Our starting design is an antibody Fv that sits across a helix of ketohydroxyglutarate aldolase from Rhodococcus. Every structure and outcome here is computed, not measured. Residues are numbered sequentially along each chain.

The target reads: MIGITVTVDADHLDNIEAVGAALRQRGMRVDQILGTIGIISGAVGDEDRTVLESVPGVQSVETENTIRIPPPDADPQ

The starting design reads: VH: QVQLQQPGAELVKPGASVKLSCKASGYTLTNYAMNWVKQRPGQGLEWIGNIWPALGDINYNERFKSKATLTVDTSSSTAYMQLSSLTSDDSAVYYCARGEDLDTVFAYWGQGTLVTVSA VL: EIVMTQAAPSVPVTPGESVSISCRSSKSFPEDFPNSNLYWFLQRPGQSPQLLIYRASNRYSGVPDRFSGSGSGTAFTLRISRVEAEDVGVYYCLQDLHLSTTFGAGTKLELK

Here is the predicted structure of the unmutated complex.
């Protein structure tokens, strides 16, 4: 699963819960819906990411950056 | 109170089409997907497809793409499924069903319409 | 297409006994989707199906606590403790992922 952020277009903000449900049925784990700012956050499998863009109301799908933790032998910062 | 009202029965001839209705009350039709499910007598349940009225998103089970057409009339709060080129294999009970939220699908069901295809 | 298999077509039970109904999927569900796509329904004779369990283990509103769901991966179980006469009917599992919504064939619960 890869962390993602979905931006919902202005025309679908009143229907953001429906956008979230349609994303879920396409394979997104929906963690949070921020209706005021039009953001749906969660995760998706690698193969399912492009299908999310087919949901009406999706403006963009952006991958969250992976946080890398230094190896145990890294110098202290 | 959420209710989905379907006519009890339809008797149709082979080769014809039928348009089944599902009248919604107790909620705003456009906010939720409407699903359609087939059940032949004495058999299990098959998902036909769904329609997301607020999104204009319509999805079909591949087995039903050439058989069923899903539409919505928001002014009458009614979802429709048209079945075309009817055969005896289409004789079944057809349900409409709606989810409640992201976590609960098929929470509300209509009573079903029995379609009988006979010569 | 994901196939949902309920191996037992019927299960006889004596009132007051506990029973388990099995459902297996042809595709494993990821742990990040911990049974989120697995549902159980009861269809009593002459009635529409009714939702019992969502996301494999959560009871829907109004469902008695003698119903419980469990499982992960490809194997899922509905348990009914202290079966009552009103529990008679056909139990279906459902998965709802990737627009590939699929029901199992059903398991009929019958009183002896």
């Amino acid at each position: 699963m890869i962390g993602i952020t979905v931006t919902v277009d202005a025309d679908h903000l009143d229907n953001i819960e429906a956008v979230g449900a349609a994303l879920r049925q396409r394979g997104m784990r929906v963690d949070q819906i921020l209706g005021t700012i039009g953001i749906i956050s969660g995760a998706v499998g690698d193969e399912d990411r492009t299908v999310l863009e087919s949901v009406p109301g999706v403006q963009s799908v952006e991958t969250e950056n992976t946080i890398r933790i230094p190896p145990p032998d890294a110098d202290p910062q | 109170q959420v209710q989905l009202q379907q006519p009890g029965a339809e008797l149709v001839k082979p080769g014809a089409s039928v348009k089944l209705s599902c009248k919604a009350s107790g909620y705003t039709l456009t906010n939720y997907a409407m699903n359609w499910v087939k059940q032949r007598p004495g058999q299990g349940l098959e998902w036909i497809g769904n329609i997301w009225p607020a999104l204009g998103d319509i999805n079909y089970n591949e087995r039903f793409k050439s058989k069923a057409t899903l539409t919505v009339d928001t002014s009458s709060s009614t979802a429709y499924m048209q079945l075309s080129s009817l055969t005896s294999d289409d004789s079944a009970v057809y349900y409409c069903a709606r989810g409640e939220d992201l976590d609960t699908v098929f929470a509300y069901w209509g009573q079903g319409t029995l379609v009988t295809v006979s010569a | 297409e994901i196939v949902m298999t309920q191996a037992a077509p019927s299960v006889p039970v004596t009132p007051g006994e506990s029973v388990s109904i099995s459902c297996r999927s042809s595709k494993s569900f990821p742990e990040d989707f911990p049974n989120s796509n697995l549902y159980w329904f009861l269809q009593r004779p002459g009635q529409s199906p009714q939702l019992l369990i969502y996301r494999a283990s959560n009871r829907y509103s109004g469902v008695p606590d003698r119903f419980s769901g469990s499982g992960s991966g490809t194997a899922f179980t509905l348990r009914i403790s202290r079966v009552e006469a009103e529990d008679v009917g056909v139990y279906y599992c459902l998965q709802d992922l990737h627009l590939s919504t699929t029901f199992g064939a059903g398991t009929k619960l019958e009183l002896k």

Heavy-chain W52, L55 and L102 cover the small, nonpolar residues from target A18 to A22. The end of that helix is polar: target R24 pairs with light-chain D96, target Q25 hydrogen-bonds to heavy-chain N50, and target R26 meets heavy-chain D57 and N59. Nearby, light-chain F33 lies against target M1 and G27 to R29. Each variant is compared with the best design so far, the parent sequence.

Would heavy-chain L102→F with light-chain S36→P and T101→R hurt the binder's grip? Yes, it is predicted to weaken binding. The phenylalanine leaves target G20 and leans on R24, the proline loses serine's backbone hydrogen bond to target R24, and the arginine only grazes target Q25. Hydrogen bonds to target Q25 and R26 also disappear elsewhere, and we cannot single out a culprit.

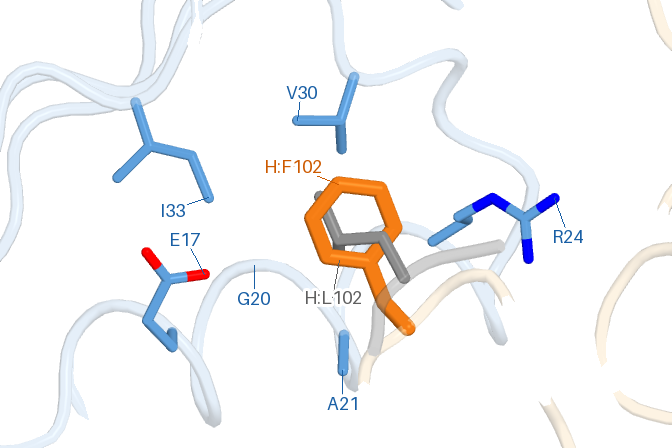
Heavy-chain L102→F near target G20, A21, R24 and V30, with the old side chain gray, the new one orange and target residues blue. These views use one predicted model apiece and draw its polar contacts as dashes; the description keeps to bonds found in a majority of the models.

Is the heavy-chain W52→F variant a weaker or stronger partner? Stronger, the prediction says. The smaller ring stays on target A21 and A22 and trades A18 for Q25, although light-chain D96 loses its hydrogen bond to that glutamine. A flat ring plausibly suits these alanines, but the contacts do not explain phenylalanine's advantage. The swap joins the parent sequence.

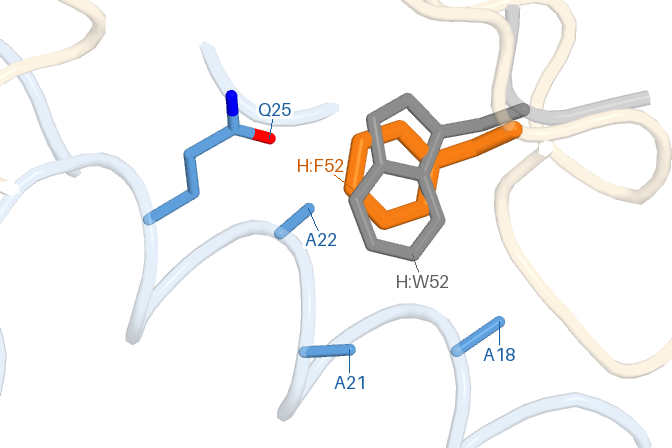
Heavy-chain W52→F beside target A18, A21, A22 and Q25.

Does binding rise after heavy-chain F52→V, A54→L and L102→Y? No, predicted binding falls. The tyrosine reaches further, to target E17 and I33, but the valine gives up target A21, A22 and Q25, and the leucine only brushes target N15, where alanine was snug. The lost packing may outweigh the gains.

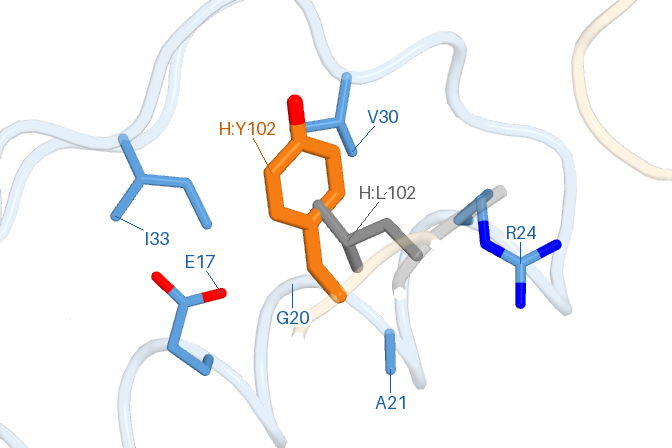
Heavy-chain L102→Y among target E17, G20, A21, R24, V30 and I33.

Were the binder to carry heavy-chain E100→P, how would it fare? Likely worse than the parent sequence. Neither residue holds a lasting contact with the target, and heavy-chain Y32 even gains a hydrogen bond to target E17, so the contacts leave this predicted loss unexplained.

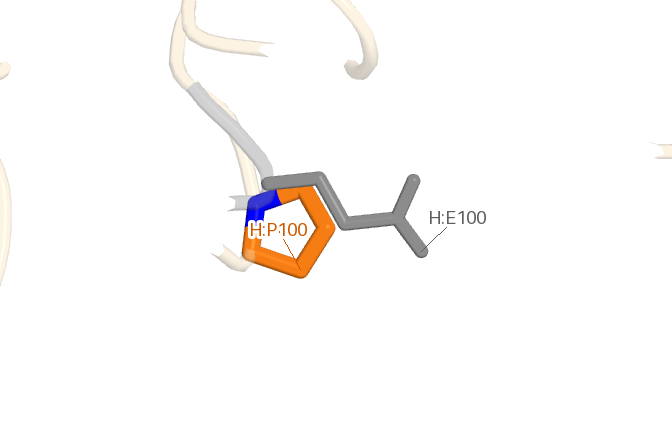
Heavy-chain E100→P, with no target residue near enough to draw.

Would heavy-chain E100→P together with light-chain N37→F and T101→L hurt the grip? No, it is expected to improve it, and all three swaps enter the parent sequence. The phenylalanine replaces a hydrogen bond to target R24 with packing, which arginine's long, flat-ended side chain readily accepts. The proline and leucine scarcely reach the target, and heavy-chain L102 loses its backbone hydrogen bond to target R24. Since the proline alone does worse, the light-chain swaps probably supply the benefit, by themselves or in concert with it.

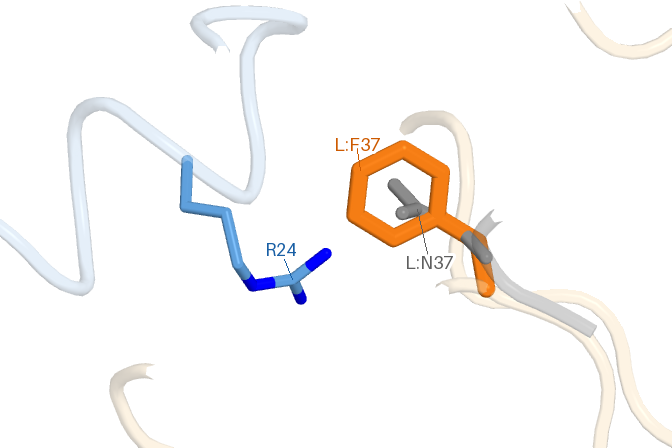
Light-chain N37→F beside target R24.

Does heavy-chain L55→F with light-chain D32→F and F33→E make a weaker or stronger partner? Far weaker, by prediction. Both new rings add contacts, and the glutamate forms a salt bridge with target R29. However, the packing of light-chain F33 against target M1 and M28 is gone, and a charge may be a poor substitute for that nonpolar cover.

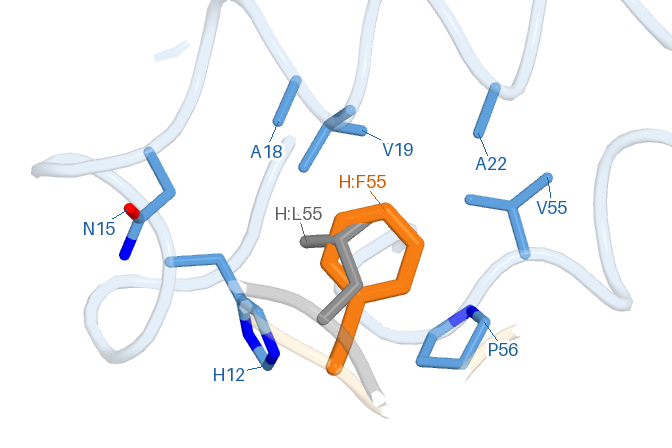
Heavy-chain L55→F near target H12, A18, V19, A22 and P56.

Does binding rise after light-chain N35→Y? No, computed binding stays flat, and the parent sequence stands. Neither side chain settles against the target. Heavy-chain P100 now meets target Q25 and light-chain P34 meets target R29, to no evident benefit.

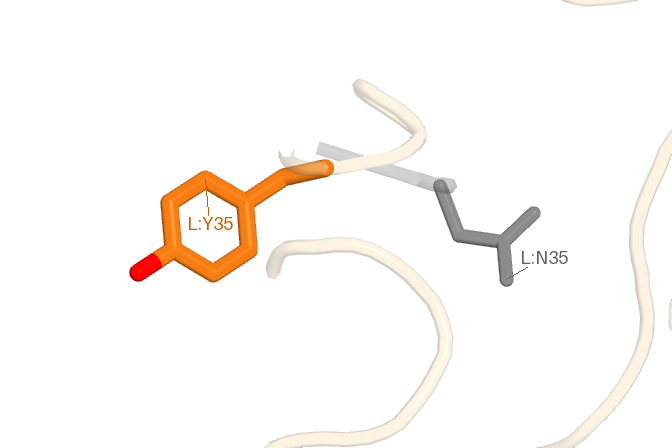
Light-chain N35→Y, with the old binder laid onto the new pose and no target residue near enough to draw.

How would the binder fare with heavy-chain D101→T plus light-chain N35→Y and H98→K? Better than the parent sequence, the prediction suggests, so all three are carried forward. Where histidine hydrogen-bonds to target D48, lysine makes a salt bridge and also lies along target R26 and G27. The threonine only skims target A21, and the tyrosine stays clear, while light-chain D32 and P34 gain contacts with target R29. The new charge pair is an attractive explanation, though this variant does not isolate it.

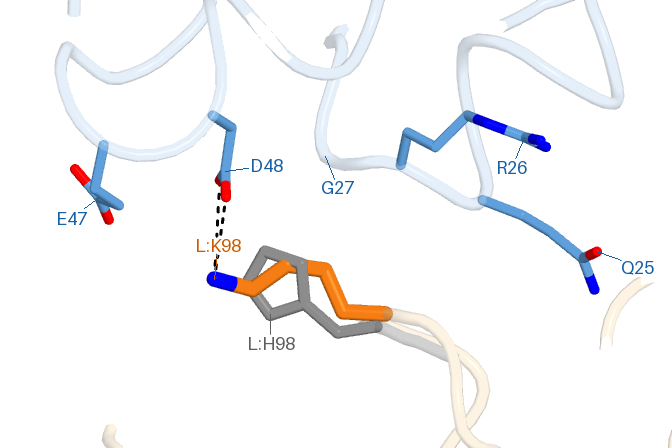
Light-chain H98→K near target R26, G27, E47 and D48.

Would light-chain K27→Y, L97→Y and L101→I hurt the grip? Yes, modelled binding weakens. The first swap removes a salt bridge to target E47, the second loses a backbone hydrogen bond to target R24, and the third remains at the fringe of target Q25. Light-chain F37 also comes off target R24, so a disturbed setting for that arginine may contribute.

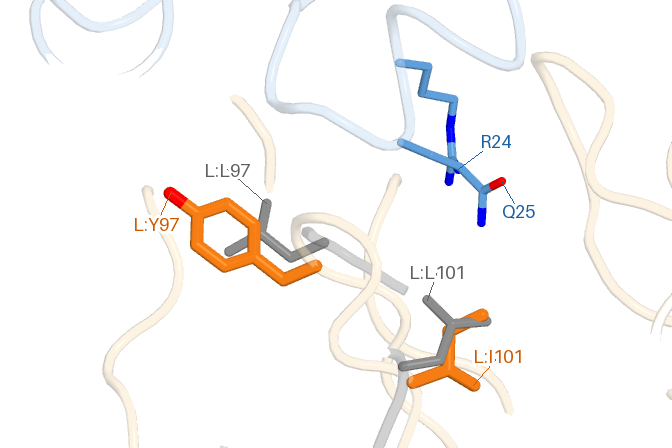
Light-chain L97→Y and L101→I beside target R24 and Q25.

Is the variant with heavy-chain D57→P, N59→L and L102→Y a weaker or stronger partner? Far weaker, according to the computation, which cannot place it reliably on the target. We can therefore reason only from the old contacts: heavy-chain D57 and N59 hold target R26 through a salt bridge and a hydrogen bond, and neither proline nor leucine has a side chain that can do so.

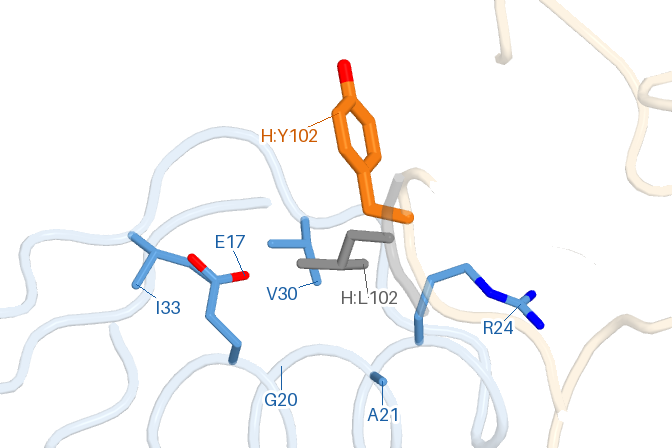
Heavy-chain L102→Y, with the variant laid onto the earlier design's pose, near target E17, A21, R24, V30 and I33.

Does binding rise after heavy-chain F52→W with light-chain F33→E and L101→V? No, it is predicted to fall sharply. The tryptophan still covers target A21 and A22, and the valine remains peripheral. The glutamate, though, loses the ring's packing on target M1, M28 and R29, and neighboring light-chain D32 lets go too. Suspicion again falls on light-chain F33→E, although it comes with other swaps both times.

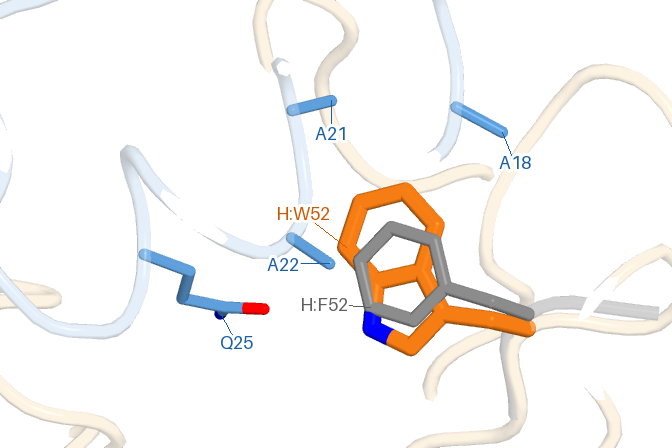
Heavy-chain F52→W beside target A18, A21, A22 and Q25.

Were the binder to carry light-chain P34→R, how would it fare? Likely on par with the parent sequence, which we keep. Proline's contact with target R29 vanishes, and light-chain D32 and F33 leave target M1. Meanwhile light-chain Y35 picks up target R29 and D31, perhaps offsetting the losses in the prediction.

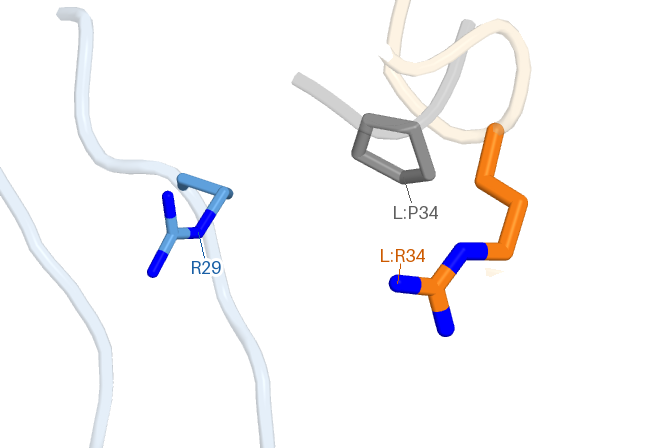
Light-chain P34→R beside target R29.

Would heavy-chain F52→S hurt the grip? Yes, it is expected to weaken binding greatly. Small, polar serine abandons target A21 and A22, and heavy-chain L102 loses target A21 as well. Because this swap comes alone, it is good evidence that the alanine patch favors a large nonpolar cover.

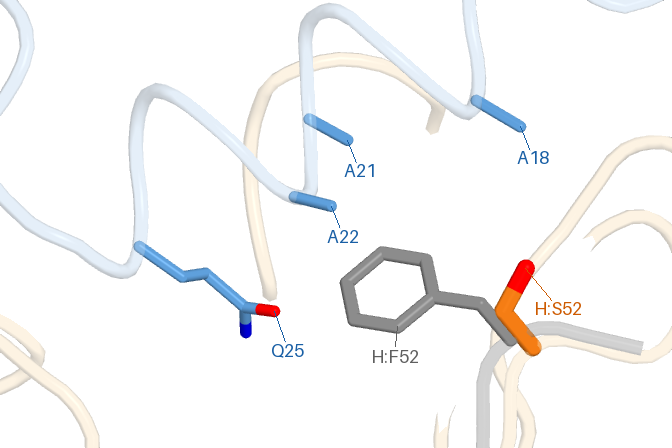
Heavy-chain F52→S beside target A18, A21, A22 and Q25.

Does heavy-chain N50→H with light-chain F37→M and D96→L make a weaker or stronger partner? Far weaker, as modelled. The histidine preserves a hydrogen bond to target Q25, but the methionine and leucine both lose touch with the target. Target R24 is stripped of its salt bridge and its phenylalanine neighbor, and new contacts from light-chain Y35 and heavy-chain L102 apparently cannot compensate.

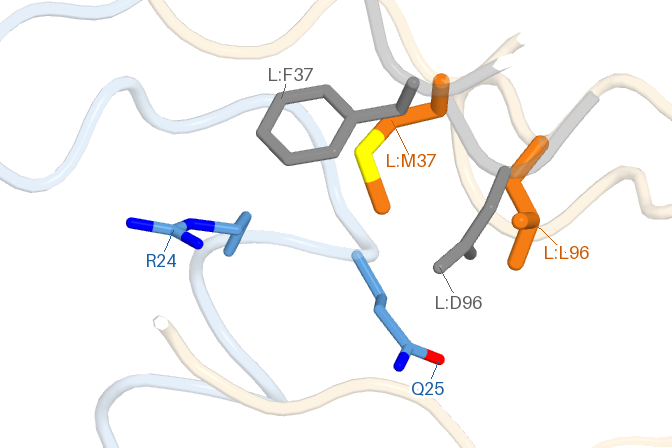
Light-chain D96→L and F37→M beside target R24 and Q25.

Does binding rise after light-chain K98→Y? No, predicted binding falls. Tyrosine still rests on target R26 and G27, but both the packing and the salt bridge with target D48 are lost. This suggests that lysine's value lies in reaching that acid with a positive charge.

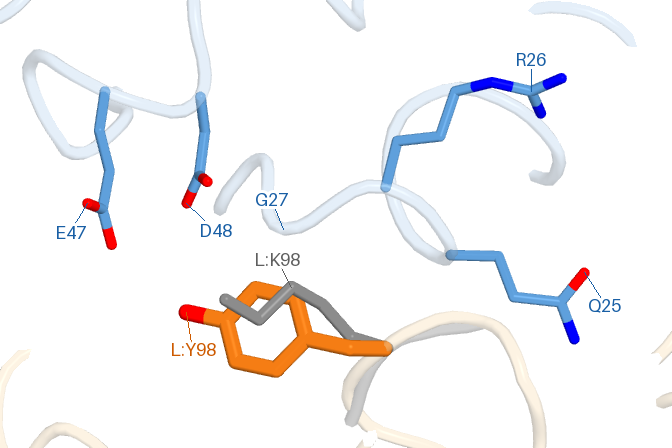
Light-chain K98→Y near target R26, G27, E47 and D48.

How would the binder fare with heavy-chain F52→W alone? About level in the prediction, so the parent sequence stays. Tryptophan keeps target A21 and A22 and adds A18. Either ring seems to serve in this background, which points to the light-chain swaps as the source of the sharp drop when this swap accompanies F33→E and L101→V.

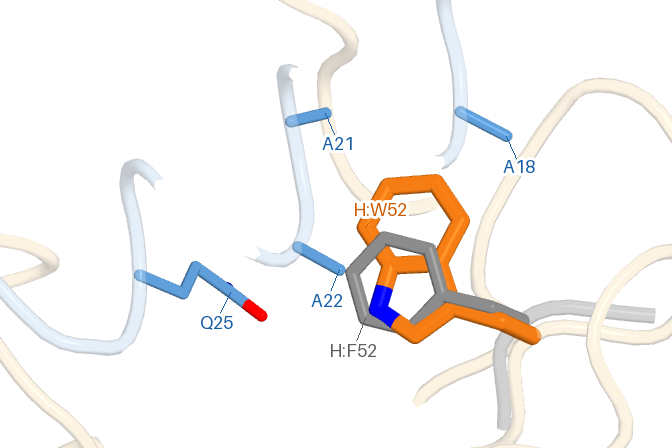
Heavy-chain F52→W near target A18, A21, A22 and Q25.

Would light-chain F37→Q, K98→Q and L101→I hurt the grip? Yes, computed binding weakens. The first glutamine hardly reaches target R24, the second loses the salt bridge to target D48, and the isoleucine stays marginal. Neutral amides seem to replace neither the ring nor the charge, though we cannot divide the cost between them.

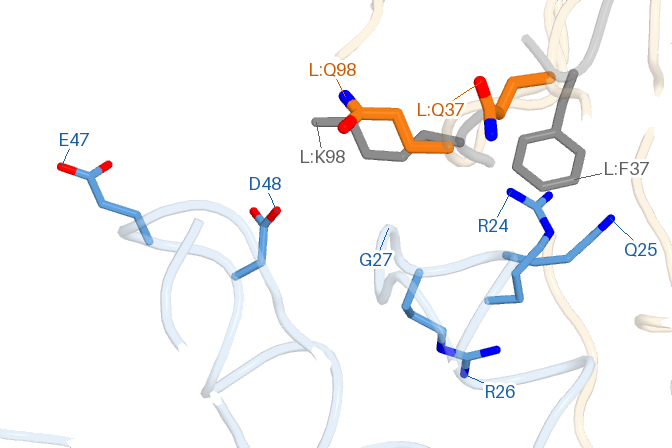
Light-chain K98→Q and F37→Q near target R24, Q25, R26 and D48.

The best design overall, predicted to be far better than the start, carries heavy-chain W52→F, E100→P and D101→T with light-chain N35→Y, N37→F, H98→K and T101→L.

It reads: VH: QVQLQQPGAELVKPGASVKLSCKASGYTLTNYAMNWVKQRPGQGLEWIGNIFPALGDINYNERFKSKATLTVDTSSSTAYMQLSSLTSDDSAVYYCARGPTLDTVFAYWGQGTLVTVSA VL: EIVMTQAAPSVPVTPGESVSISCRSSKSFPEDFPYSFLYWFLQRPGQSPQLLIYRASNRYSGVPDRFSGSGSGTAFTLRISRVEAEDVGVYYCLQDLKLSLTFGAGTKLELK

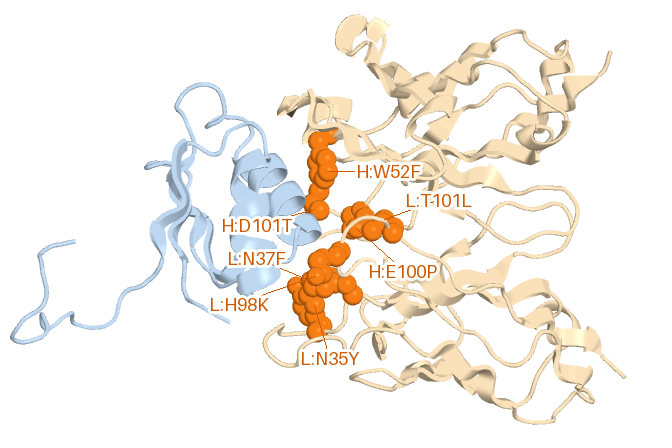
The whole final complex, with the target pale blue, the binder pale orange and side chains that differ from the start as orange spheres.

So what does this target want? The clearest predictions, from single swaps, favor an aromatic ring at heavy-chain 52 over target A21 and A22, and lysine at light-chain 98 against target D48. Combined swaps suggest holding target R24 with an acid at light-chain 96 and a ring at light-chain 37, keeping heavy-chain D57 and N59 as polar partners for target R26, and covering target M1 and M28 with light-chain F33. The favored design also retains leucines at heavy-chain 55 and 102 along the helix, heavy-chain N50 at target Q25, and light-chain K27 opposite target E47. The predictions argue against shrinking heavy-chain 52 to a small residue, putting an acid at light-chain 33, or trading the binder's salt bridges for uncharged side chains.